# Side-chain replacements in a minibinder against MsrB

The starting design is a 67-residue minibinder that rests two helices and a loop against a surface of loops and strands on peptide methionine sulfoxide reductase MsrB. All structures and effects on binding are computed rather than measured, and reflect how a structure prediction model judges the interface.

Target sequence: MERLDLSETEWRKRLSPEQYHVLREAGTERAFSGMYNDNKADGLYRCAGCQLELFDSADKYDSGSGWPSFTRPVEEDRVSNHRDTSHGMVRVETRCARCDGHLGHVFPDGPPPTGLRYCMNSVSLDFKSRETRPA

Starting binder: SKLLRRVTLDFIEMEKNGKMEEFYEFVEKSKEIRELLKSLGAYDGRDMYYVMMVKAKELLKELKRNQ

On binder helix 2, Met20, Glu21 and Tyr24 gather around target Phe32, while Glu28 pairs with target Arg30. Binder Tyr43, in the loop, lies against target His87. From helix 4, Arg46 reaches target Trp67 and Cys119, Asp47 pairs with target Arg91, Tyr49 meets target Ser65 and Arg117, and Tyr50 and Val51 share target Met89.

## The binder loop and helix 2

The Y43R mutant is much more likely to bind than the starting design, by the model. Tyrosine only leans on target His87, whereas arginine also hydrogen-bonds to it and forms a salt bridge with target Asp84. Binder Asp44 gains a salt bridge to target Arg91 as well. These polar contacts appear to outweigh the cost of placing Arg43 near that positively charged residue. The mutant becomes the running best.

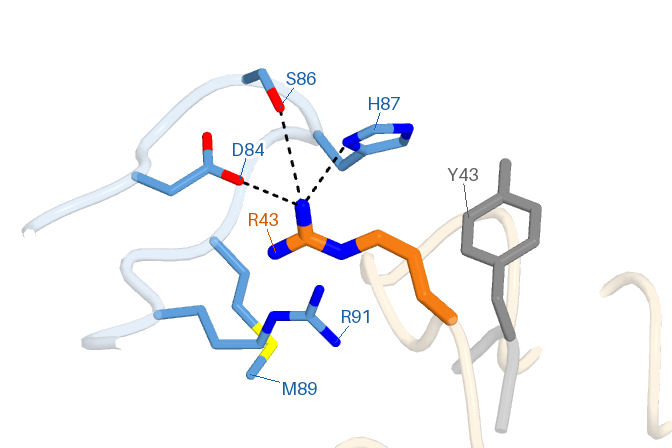
Y43R, with the old side chain in gray, the new one in orange, and target Asp84, His87, Arg91 and their neighbours in blue. Each close-up shows one of several predicted models, with close polar atoms joined by dashes; the text goes by what most predictions agree on, which may be fewer bonds.

Combining E28D with D44E is predicted to weaken binding greatly. In the running best, binder Glu28 pairs with target Arg30, and binder Asp44 engages target Thr28 and Arg91. Both replacements preserve charge, so altered reach may be responsible, but the mutant cannot be placed reliably and neither replacement can be singled out.

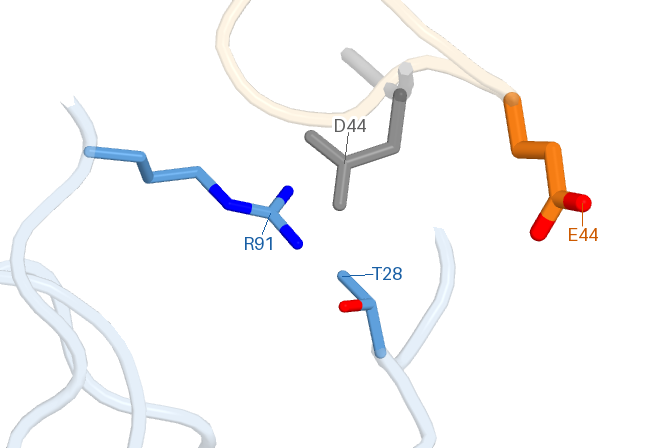
D44E near target Thr28 and Arg91, with the mutant superimposed on the earlier pose.

Together, E21L and G45Q make binding much more likely, by the model. Leucine keeps the contact that glutamate makes with target Phe32 and offers the ring a nonpolar partner. Where glycine only grazes target Trp67, glutamine lies against it and hydrogen-bonds to the backbone of target Ala31. The gain cannot be divided between the replacements, and both enter the running best.

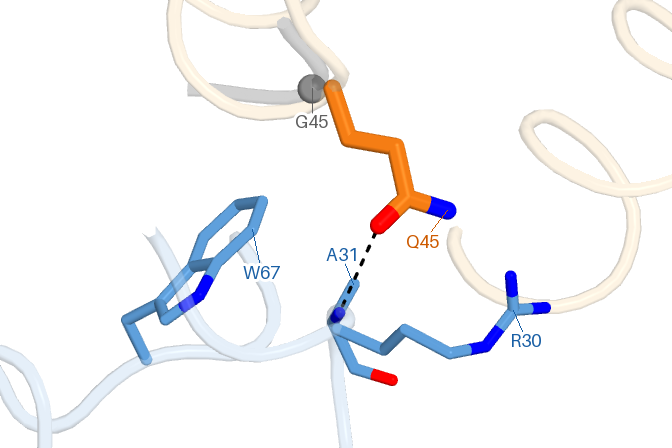
G45Q beside target Arg30, Ala31 and Trp67.

Y24Q is predicted to weaken binding sharply. The tyrosine spans target Ala31, Phe32, Ser65 and Trp67 and hydrogen-bonds to the Ser65 backbone, while glutamine merely brushes the first two. Binder Arg46 also trades target Thr28 for Asn121 as a hydrogen-bond partner. A flexible amide probably cannot fill the space occupied by the ring.

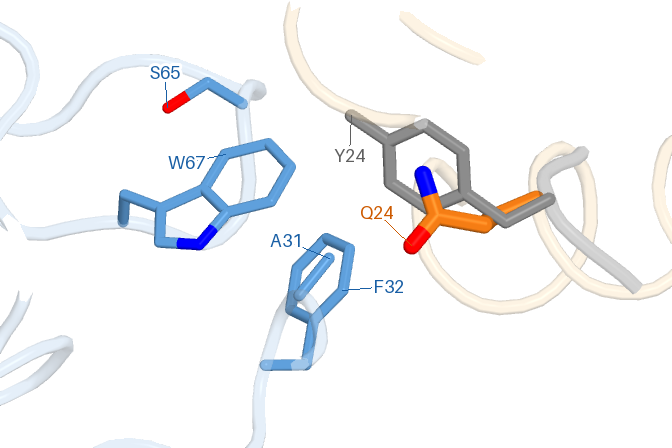
Y24Q among target Ala31, Phe32, Ser65 and Trp67.

## Around target His87 and Met89

With R43E, the design is less likely to bind, by the model. Glutamate still touches target His87 but loses the hydrogen bond to it and the salt bridge to target Asp84. An acidic side chain is presumably a poor neighbour for that aspartate.

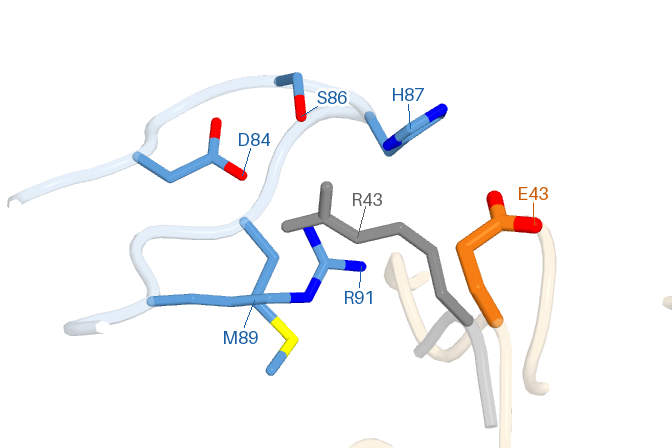
R43E near target Asp84, His87 and Arg91.

The Y50K replacement is predicted to weaken binding severely. Binder Tyr50 covers target Met89, Phe107, Pro108 and Asp109, a largely nonpolar patch that plausibly suits a broad ring better than a slender, charged lysine. The mutant has no dependable pose from which to read new contacts.

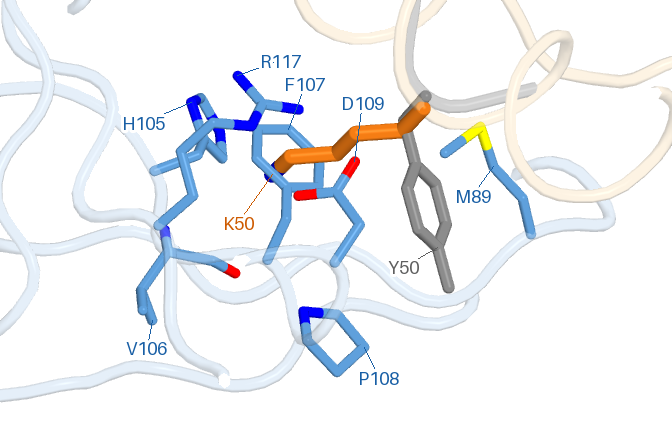
Y50K superimposed on the earlier pose, with target residues including Met89, Phe107, Pro108 and Asp109.

R43Y, which restores the starting residue, makes binding less likely, by the model. Tyrosine retains contact with target His87 but lacks arginine's polar bonds, and binder Tyr24 and Arg46 lose some packing. This supports the inference that position 43 benefits from pairing with target Asp84, and Arg43 stays.

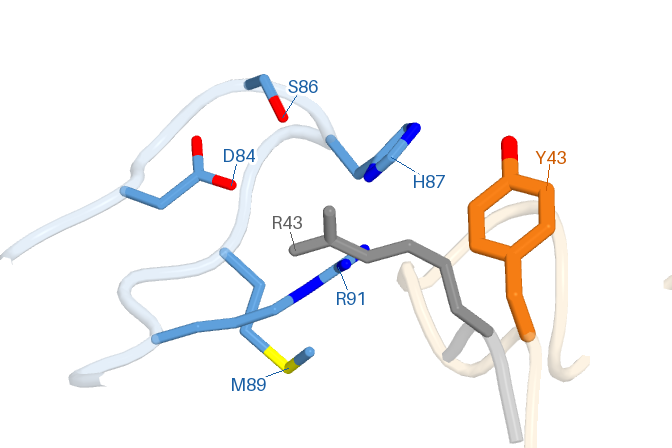
R43Y beside target Asp84, His87 and Arg91.

For V51R, the prediction is weaker binding. Valine sits against target Met89, whereas arginine finds no lasting partner. A compact hydrophobic group seems the better match for the methionine side chain.

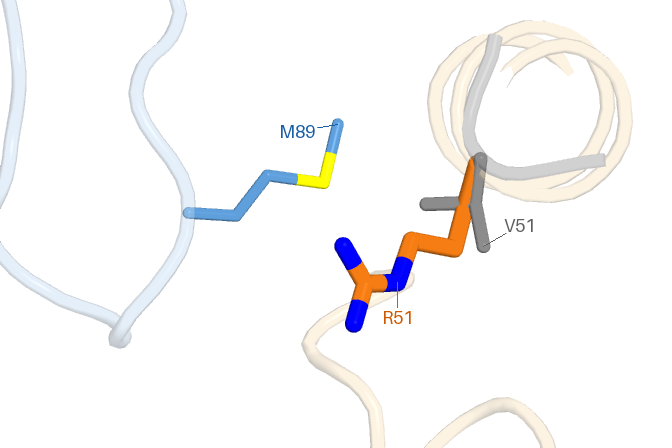
V51R next to target Met89.

## Helix 4 and the surface around target Trp67

Y49F leaves predicted binding essentially unchanged. Removing the hydroxyl removes a hydrogen bond to the backbone of target Ser63, but the ring still meets target Ser65 and Arg117 and now touches Gly64. The ring appears to supply most of what this position contributes. The running best keeps tyrosine.

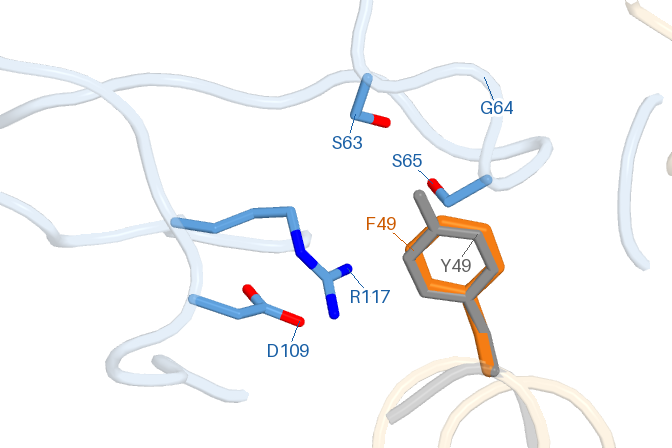
Y49F with target Ser63, Gly64, Ser65 and Arg117.

The Q45W mutant is far less likely to bind, by the model. Tryptophan maintains contact with target Trp67 but gives up the hydrogen bond to the target Ala31 backbone. Binder Val51 also parts from target Met89, suggesting that the bulky ring disturbs the seating of helix 4.

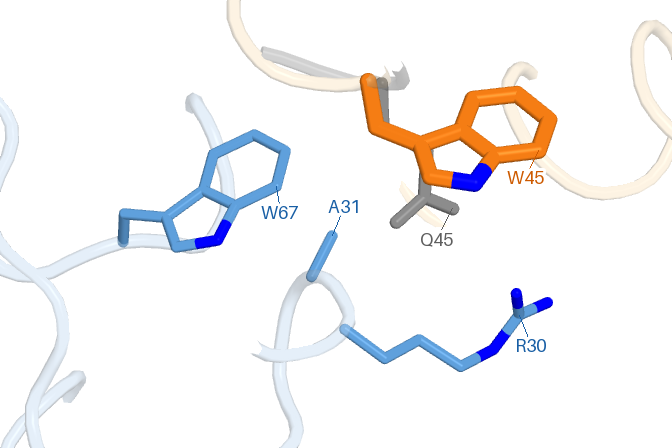
Q45W near target Arg30, Ala31 and Trp67.

R46M is predicted to strengthen binding. Methionine forgoes arginine's hydrogen bonds to target Thr28 and His105, yet stays in contact with both and with target Trp67, Phe107 and Cys119. Binder Asp44 also settles against target Thr28. This ring-lined pocket probably accommodates a neutral, flexible side chain more readily than a charge that must shed water to enter. Met46 joins the running best.

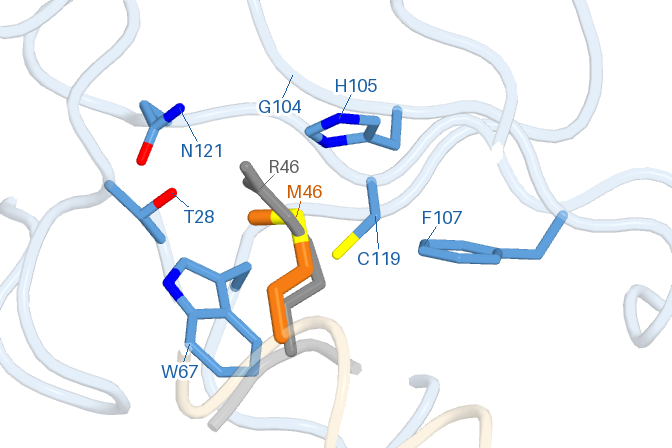
R46M among target Thr28, Trp67, His105, Phe107 and Cys119.

Y49F, now made alongside Met46, is about as likely to bind as the running best, by the model. Again the hydrogen bond to target Ser63 disappears while the ring lies along target Gly64, Ser65 and Arg117. The hydroxyl seems dispensable in both settings, although Tyr49 is retained.

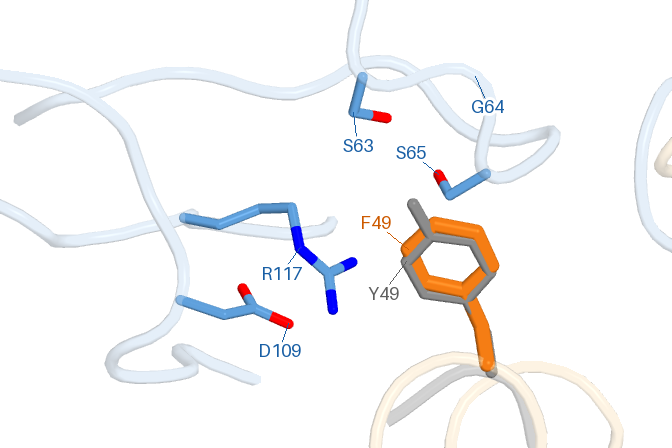
Y49F beside target Ser63, Gly64, Ser65 and Arg117.

Q45L is predicted to weaken binding. Leucine is close to glutamine in size and still reaches target Trp67, but its side chain cannot hydrogen-bond to target Ala31. Packing is also lost between binder Asp44 and target Thr28, and between binder Val51 and target Met89. Size alone appears insufficient here.

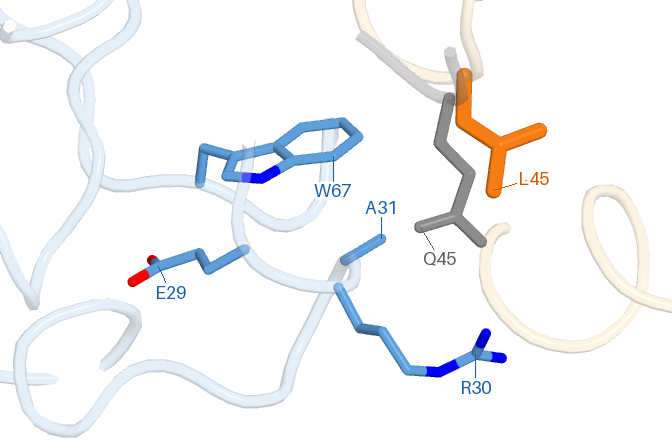
Q45L with target Glu29, Arg30, Ala31 and Trp67.

## The target loop from Thr28 to Phe32 and its surroundings

L21W makes no appreciable difference to predicted binding. Either side chain rests on target Phe32, and the larger ring picks up no additional partner, which may explain the tie. Leu21 remains in the running best.

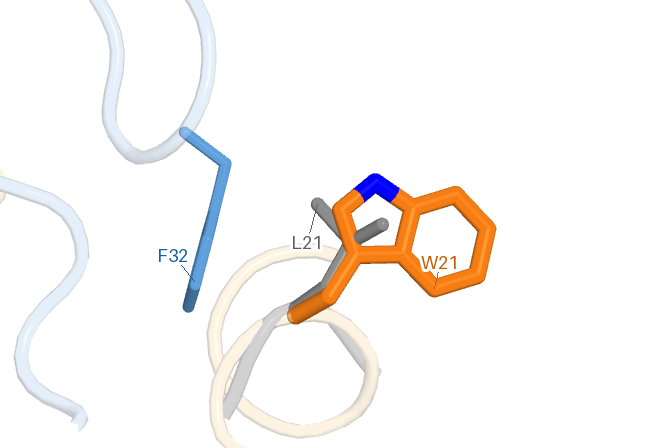
L21W against target Phe32.

The E28Y mutant is, by the model, about as likely to bind as the running best. The salt bridge to target Arg30 is lost, and tyrosine forms no persistent contact in its place. That ion pair therefore seems to contribute little, though Glu28 is kept.

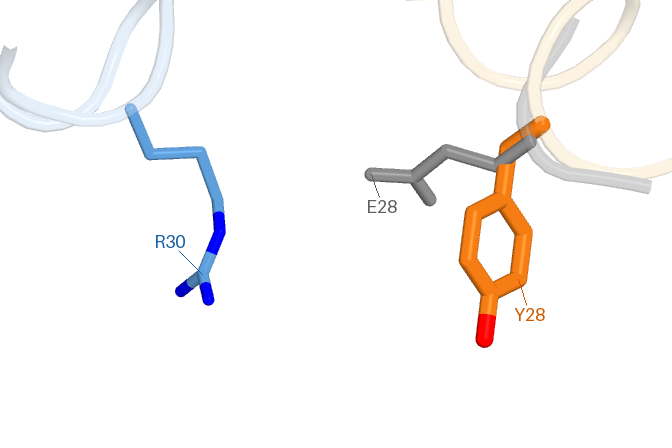
E28Y near target Arg30.

Q45A lowers the modelled likelihood of binding. Alanine touches target Trp67 but leaves the target Ala31 backbone without its hydrogen bond. Binder Asp44 and Met46 also lose packing against target Thr28 and His105, respectively. Small, medium and large substitutes for glutamine all lack this bond and all fare worse, which points to the amide as the useful feature.

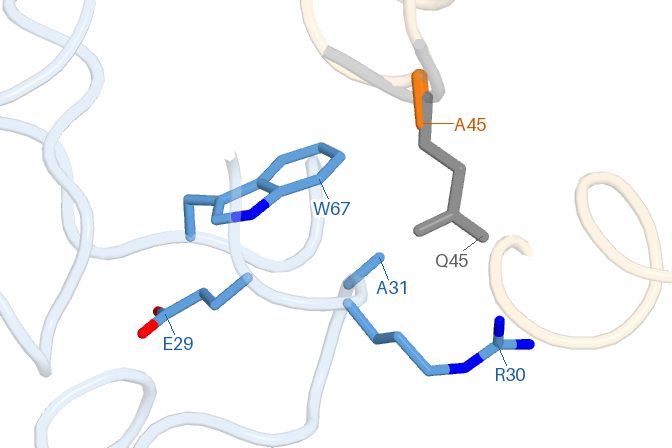
Q45A beside target Glu29, Arg30, Ala31 and Trp67.

Pairing D44M with Y49Q is predicted to weaken binding greatly. Binder Asp44 hydrogen-bonds to target Thr28, and binder Tyr49 lies on target Ser65 and Arg117, but neither new side chain holds a stable contact. The binder shifts on the target, and its Glu28 separates from target Arg30. Loss of the ring would fit the tolerance for Y49F, but either replacement could be responsible.

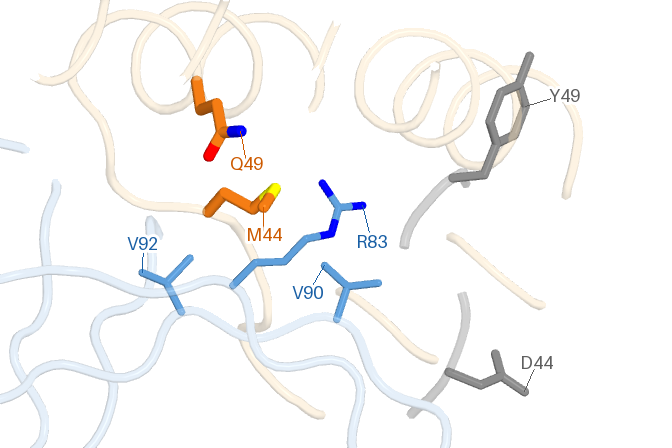
Y49Q and D44M with target Arg83, Val90 and Val92, the earlier binder being superimposed on the new pose.

## The interface as a whole

The best design overall carries E21L, Y43R, G45Q and R46M. By the model, it is much more likely to bind than the starting design, and its interface is predicted with confidence.

Final binder: SKLLRRVTLDFIEMEKNGKMLEFYEFVEKSKEIRELLKSLGARDQMDMYYVMMVKAKELLKELKRNQ

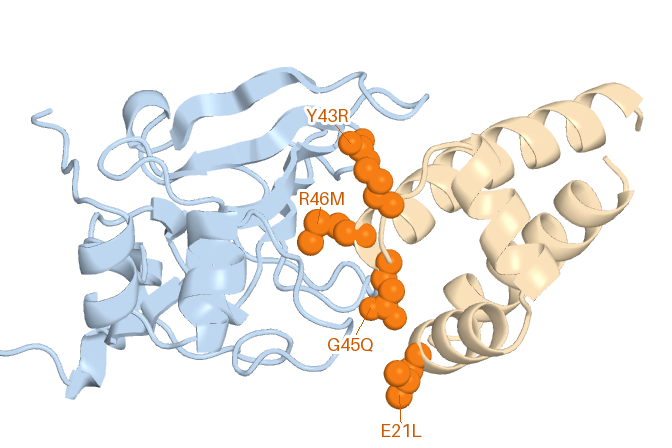
The final complex, with the target in pale blue, the binder in pale orange and the side chains that differ from the start as orange spheres.

The predictions favor aromatic rings at three binder positions: Tyr24 across target Phe32 and Trp67, Tyr50 on the patch around target Phe107, and tyrosine or phenylalanine at 49 against target Ser65 and Arg117. They prefer nonpolar side chains to arginine at two more, with Met46 in the pocket by target Cys119 and Val51 on target Met89. The favored polar residues have specific partners, with binder Arg43 engaging target Asp84 and His87, and binder Gln45 the target Ala31 backbone.

Binder positions 21 and 28 look more permissive, accepting tryptophan and tyrosine respectively. The predictions argue against exchanging the rings at 24 or 50 for flexible polar side chains, placing glutamate or tyrosine at 43, putting a hydrophobic residue at 45, or introducing arginine at 51.